The starting design is an 85-residue minibinder that lays its second helix across an ABM domain-containing protein.

Target sequence: MNRKAIEMYVVRRWYKTKPGEARRVATLVHRQAQAYHEAGQRGEFRVSYNSYTLPGDQDVVCLEWTDKTLETPTREGHTLPSEALKLGGEVRKLIESQRIEFLELLTIEKFQE

Starting binder sequence: MSEENEKERLIKAKIKVLGVELEVSGLVRNPKELKKYLKKLRKKLKKALRKVDGLSEDAIEDILDEEINYVEAFAKGGLDVEVIQ

Backbone model:
Amino acid sequence: MNRKAIEMYVVRRWYKTKPGEARRVATLVHRQAQAYHEAGQRGEFRVSYNSYTLPGDQDVVCLEWTDKTLETPTREGHTLPSEALKLGGEVRKLIESQRIEFLELLTIEKFQE
Amino acid sequence: MSEENEKERLIKAKIKVLGVELEVSGLVRNPKELKKYLKKLRKKLKKALRKVDGLSEDAIEDILDEEINYVEAFAKGGLDVEVIQ
């Protein structure tokens, strides 16, 4: 029999940007996430946005990744790249708010028949 | 309508970041008290991070947002929360 399944979470960080800034913020968020990724602090990720080109909420950016834990990238024992912190400051100037949400990744062993 | 306002939840944030260790506990009955707790947590963590050499104010605020966002998300999920970062 298989051993206990490894938990996989989907983490989404939502940014509500100042009007017209969504693509700029998405660019900065991508660069920040890339810096964490290159430092080994975050796995594969993707960044998406809506800036008056699609139905739905406007001036939004979503950073999404999968993770085995629900720990911050700032957690003890991890190097915080100075470039990531600098980019975070730049993002902060262009947003109105942010929030984070957690979802569980539906893996085949979690199917409910 | 008022049931959530009467249910107490224990929130315990145990945060370890950049050599700072901080634990803040509080009993929270409603969303207004959660907001007050998160503000207290943010103030205490900010004060501690200002003692870390080499951190700009922007860097401190970014770290605060990260740590506070996780605690808020756990608390809003309706779970009694111990967050260890």

Along that helix, binder A59 and I63 rest on target L85, while binder E61, D65 and E66 pair with target arginines R92 and R13. Farther on, binder Y70, A73 and F74 cover a hydrophobic patch of target L70, I100 and F102. The target loop around T72 to E76 meets binder E67, Q85 and residues 16 to 19. All structures and binding outcomes here are computational estimates, and none has been measured.

## Variant 1: R42V+L55A+E67R

Against the starting design, our first incumbent, R42V+L55A+E67R is predicted to lose on binding. Binder R42 and L55 have no steady target contacts, whereas E67 hydrogen-bonds to target T72 and T74. That makes the charge reversal a suspect, but the variant cannot be placed reliably and the edits are not separated.

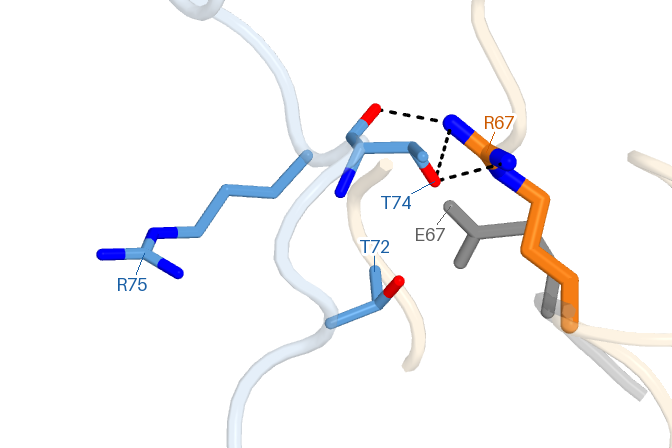
E67R near target T72, T74 and R75, with the old side chain gray, the new one orange and target residues blue. Each close-up shows one of several predicted models, with close polar atoms joined by dashes; the discussion ignores those that don't recur across predictions.

## Variant 2: L18R

The binder with L18R is predicted to outbind the incumbent, and the edit is kept. This loop position trades leucine's packing against target L80 for a hydrogen bond from its own backbone to target E76. Binder I63 picks up L80, and binder D62 gains a salt bridge to target R92. The benefit may come from this wider resettling as much as from arginine itself.

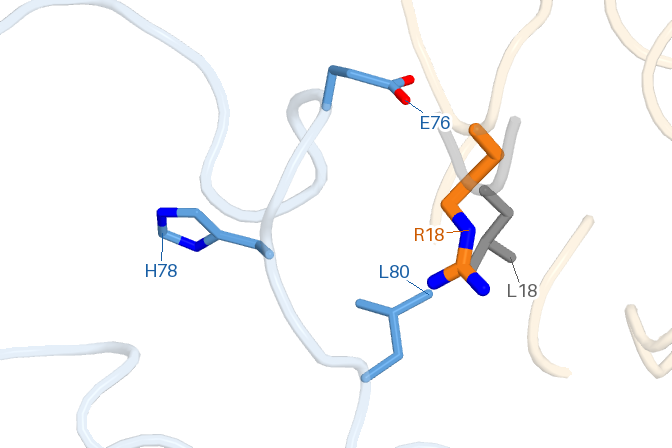
L18R beside target E76, H78 and L80.

## Variant 3: D65P

Given D65P, predicted binding drops sharply. Binder D65 lies against target Q98 and hydrogen-bonds to it, while the proline variant yields no trustworthy pose. Proline lacks the backbone NH a helix needs, so it probably distorts the main binding element as well as removing a contact. D65 stays.

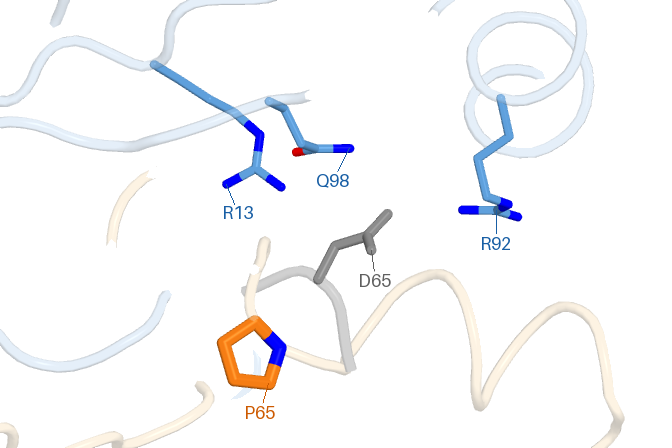
D65P laid onto the earlier design's pose, with target R13, R92 and Q98.

## Variant 4: R18L+A59E+N69D

Computed for R18L+A59E+N69D: weaker binding, so the set is dropped. Binder L18 returns to target L80 and gives up the bond to E76, and binder E59 touches target L85 as alanine did. Binder D69 exchanges a hydrogen bond to target Q98 for a salt bridge to R13. Undoing L18R plausibly contributes, and the new salt bridge is not enough to carry the combination.

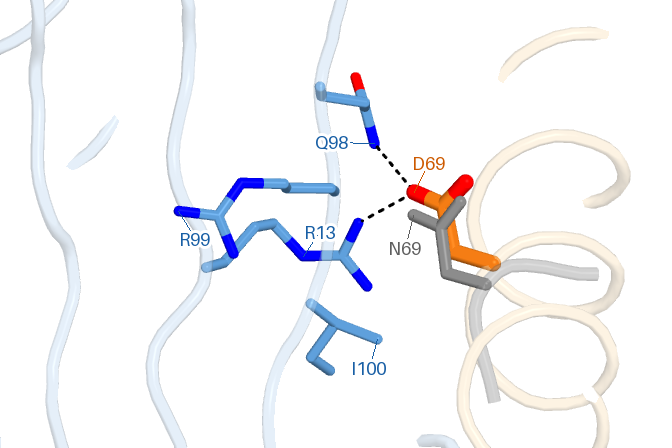
N69D among target R13, Q98, R99 and I100.

## Variant 5: K76Q

Against the incumbent, K76Q is predicted to win, and it carries forward. Neither lysine nor glutamine at this binder helix position keeps contact with the target. Elsewhere, binder Q85 recovers a hydrogen bond to target T72, but the contacts do not really explain the gain.

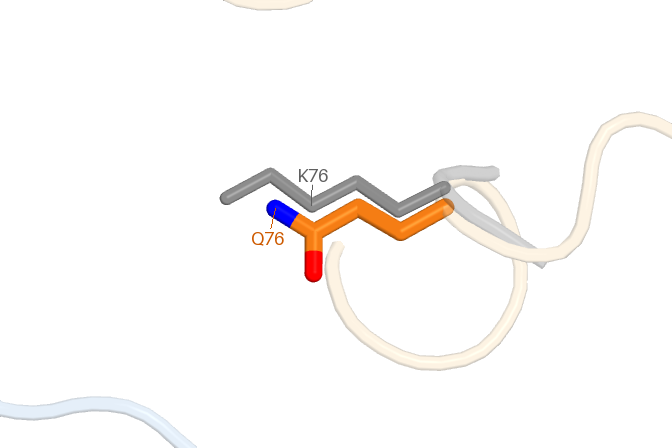
K76Q, with no target residue near enough to draw.

## Variant 6: A59I

The binder with A59I is expected to underperform the incumbent. Both side chains sit on target L85, but with isoleucine other packing disappears, including binder I63 on target L80 and binder E66 on target T72. The extra bulk may nudge the helix out of place, and alanine is retained.

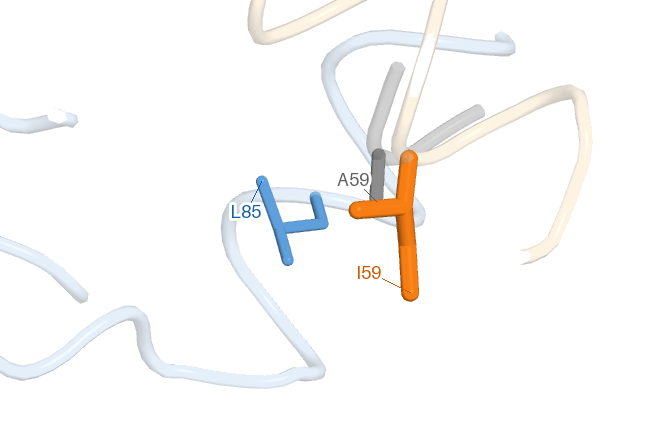
A59I next to target L85.

## Variant 7: K16Q+E67Q+N69Y

With K16Q+E67Q+N69Y, modelled binding falls, and the incumbent stands. Binder position 16 loses its backbone pairing with target E76 and now only grazes the loop. Binder Q67 keeps the hydrogen bond to target T72 but not to T74, and binder Y69 lies on target Q98 and I100 without asparagine's hydrogen bond. Each edit gives up a polar contact, so any could be responsible.

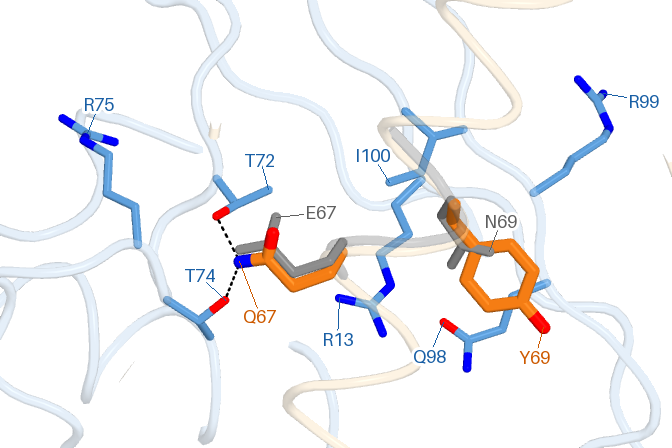
N69Y and E67Q with target residues including T72, T74, Q98 and I100.

## Variant 8: E66D

Computed for E66D: tighter binding, making this the new incumbent. Aspartate preserves the salt bridge to target R13 and adds hydrogen bonds to both the backbone and side chain of target T74. Binder R18 also gains bonds to the backbone of target T74 and R75. Being one methylene shorter seems to put the carboxylate where it can serve the arginine and the loop together.

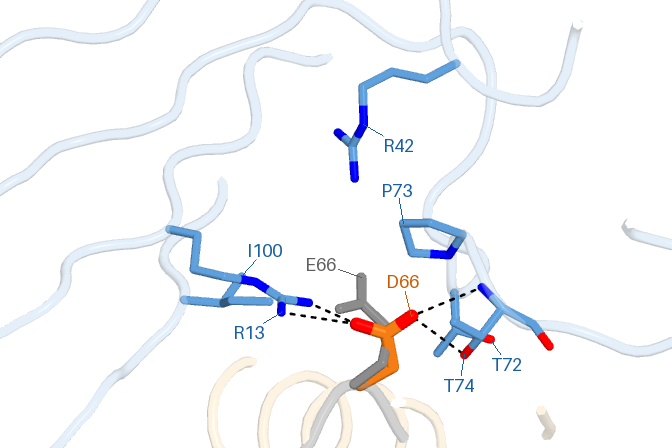
E66D with target residues including R13, T72, P73 and T74.

## Variant 9: D62Y+D66F+E67D

Against the incumbent, D62Y+D66F+E67D is predicted to lose heavily and is discarded. Binder Y62 finds packing on target Y36, T74, L80 and L85 but abandons the links to Q32 and R92. Binder F66 leans on target R13 and P73, with no salt bridge or bonds to T74, while binder D67 bonds to target T72 and T74. A reasonable reading is that aromatic packing cannot replace acids facing arginines, though no edit is isolated.

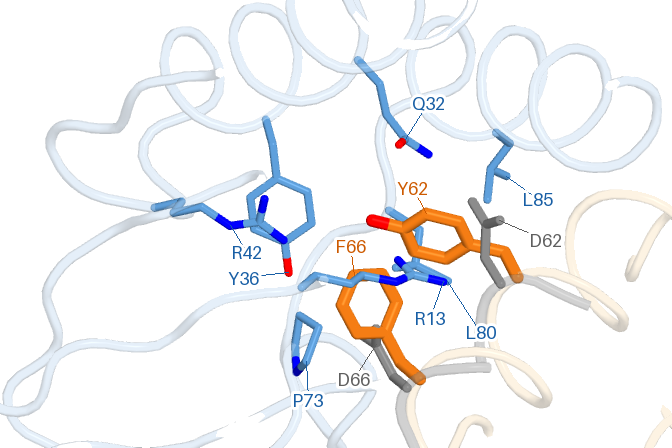
D62Y and D66F with target residues including R13, Q32, Y36, P73 and L85.

## Variant 10: N69I

The binder with N69I is predicted to roughly match the incumbent, so the edit is not adopted here. Isoleucine gives up the hydrogen bond to target Q98 and extends its packing from Q98 and I100 to R13 and R99. Broader contact with the target's strands may just offset the lost bond.

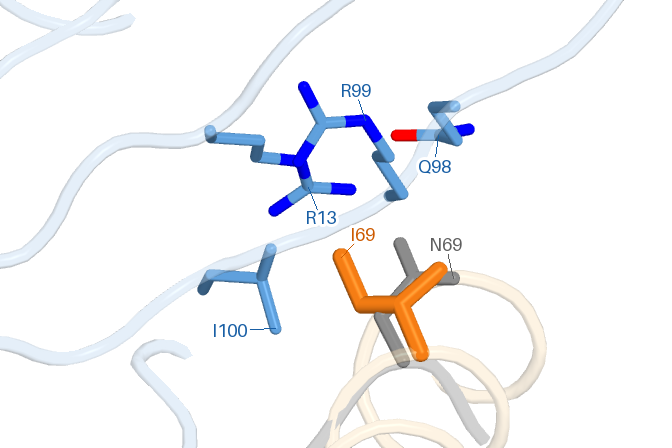
N69I against target R13, Q98, R99 and I100.

## Variant 11: Y70L

Given Y70L, predicted binding drops. The binder's tyrosine spans target L70 through P73, plus I100 and F102, and hydrogen-bonds to the backbone of E71. Leucine reaches only F102. Hydrophobicity alone appears insufficient where a broad ring can bridge loop and strand, and tyrosine stays.

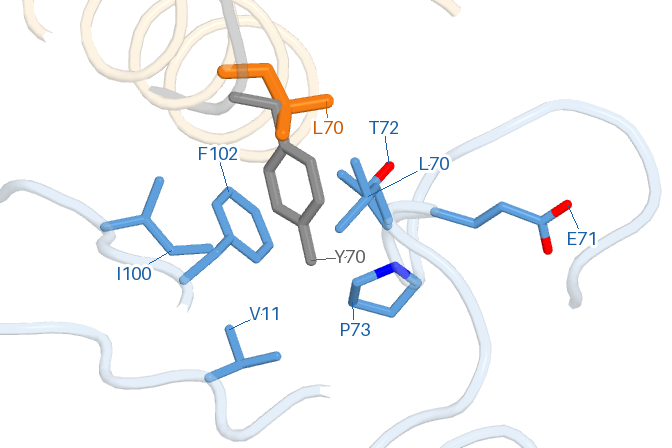
Y70L with target residues including L70, E71, P73, I100 and F102.

## Variant 12: E67Q

Computed for E67Q: weaker binding, so glutamate remains. Binder E67 rests on target T72 and hydrogen-bonds to it, whereas glutamine bonds to T74 instead. Binder R18 also loses its bonds to the target loop's backbone, although binder K16 regains target E76. Even a similarly sized neutral side chain seems to change how this loop is held.

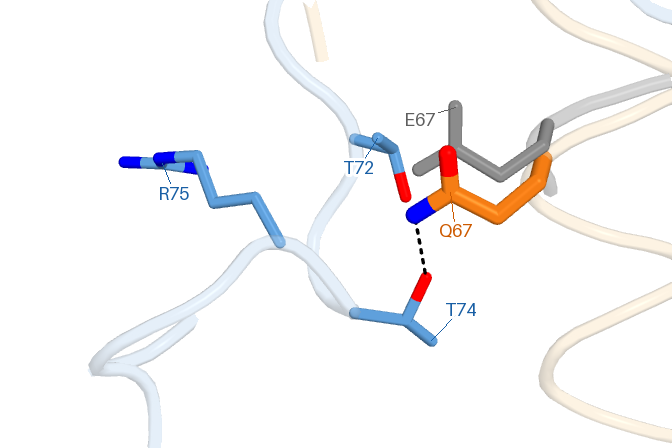
E67Q beside target T72, T74 and R75.

## Variant 13: A73G

Against the incumbent, A73G is expected to lose on binding and is left behind. The binder's alanine methyl fits against target I100 and F102, which glycine hardly reaches. Lost packing and glycine's poor helix propensity could both contribute.

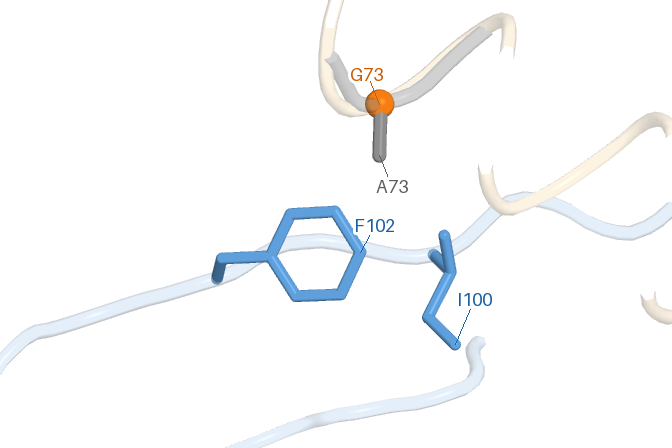
A73G facing target I100 and F102.

## Variant 14: F74K

The binder with F74K is predicted to fall short of the incumbent. Phenylalanine contacts target L70 and F102, while lysine keeps L70 and bonds to its backbone but leaves F102. The added hydrogen bond apparently does not repay the lost aromatic contact, and binder F74 is kept.

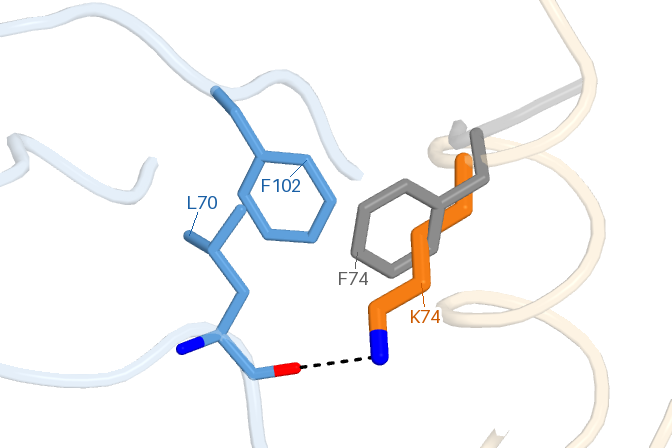
F74K near target L70 and F102.

## Variant 15: D62E+N69I+L79K

With D62E+N69I+L79K, modelled binding rises, and all three edits carry forward. Binder E62 retains target Q32, L85 and R92 and adds a hydrogen bond to Y36. Binder I69 again trades a hydrogen bond for wider packing, and binder position 79 has no lasting target contact either way. Since N69I alone ties, glutamate's longer reach is an appealing explanation, but L79K or the combination could also matter.

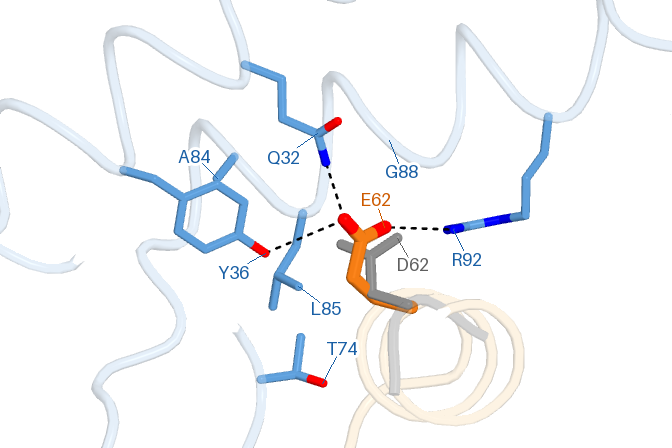
D62E with target residues including Q32, Y36, L85 and R92.

## Variant 16: K16P+D66S+E72L

Computed for K16P+D66S+E72L: weaker binding, leaving the incumbent in place. Binder S66 still touches target T74 but loses the hydrogen bonds to it and the salt bridge to R13. Binder positions 16 and 72 are marginal to the interface before and after. D66S is the likeliest cause, though proline could also disturb the binder's first strand.

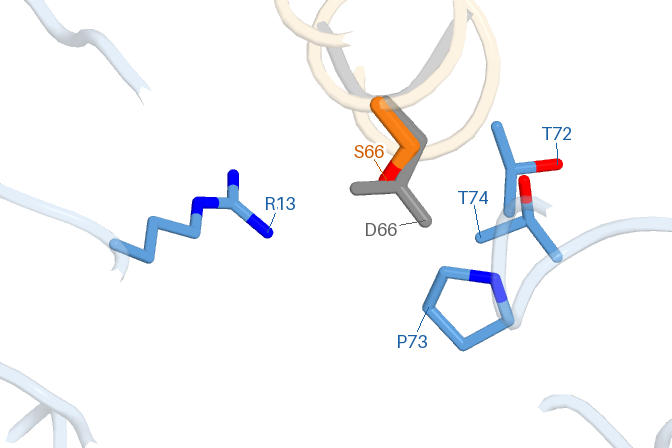
D66S among target R13, T72, P73 and T74.

## The best design and what the target wants

The best design is variant 15, which carries L18R+D62E+E66D+N69I+K76Q+L79K. It is predicted to bind far better than the start, with a confidently modelled interface.

Final binder sequence: MSEENEKERLIKAKIKVRGVELEVSGLVRNPKELKKYLKKLRKKLKKALRKVDGLSEDAIEEILDDEIIYVEAFAQGGKDVEVIQ

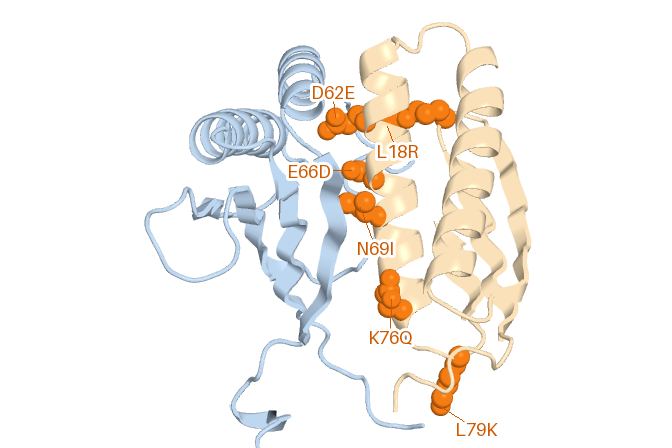
The final complex, with the target pale blue, the binder pale orange and side chains that differ from the start as orange spheres.

The predictions favor a binder helix with an acidic stretch followed by a hydrophobic one. Among the acids, reach appears to matter. A short aspartate at binder 66 links target R13 to T74, while glutamate at binder 62, tested only in combination, spans target Q32, Y36 and R92. Binder D65 engages target R92 and Q98, and binder E67 holds target T72. From outside the helix, binder R18 bonds to the backbone of the same target loop.

Over target L70, I100 and F102, the predictions favor aromatic rings at binder 70 and 74, with alanine at 73. Binder 69 accepts asparagine or isoleucine, and binder 59 does better with alanine than isoleucine against target L85.

They argue against proline or glycine in the helix's binding face, against neutralizing or reversing its acids at 62, 66 and 67, and against replacing its aromatics with smaller or charged side chains. A new contact is worth weighing against those it displaces, since several variants gain a hydrogen bond or salt bridge and are still predicted to bind more weakly.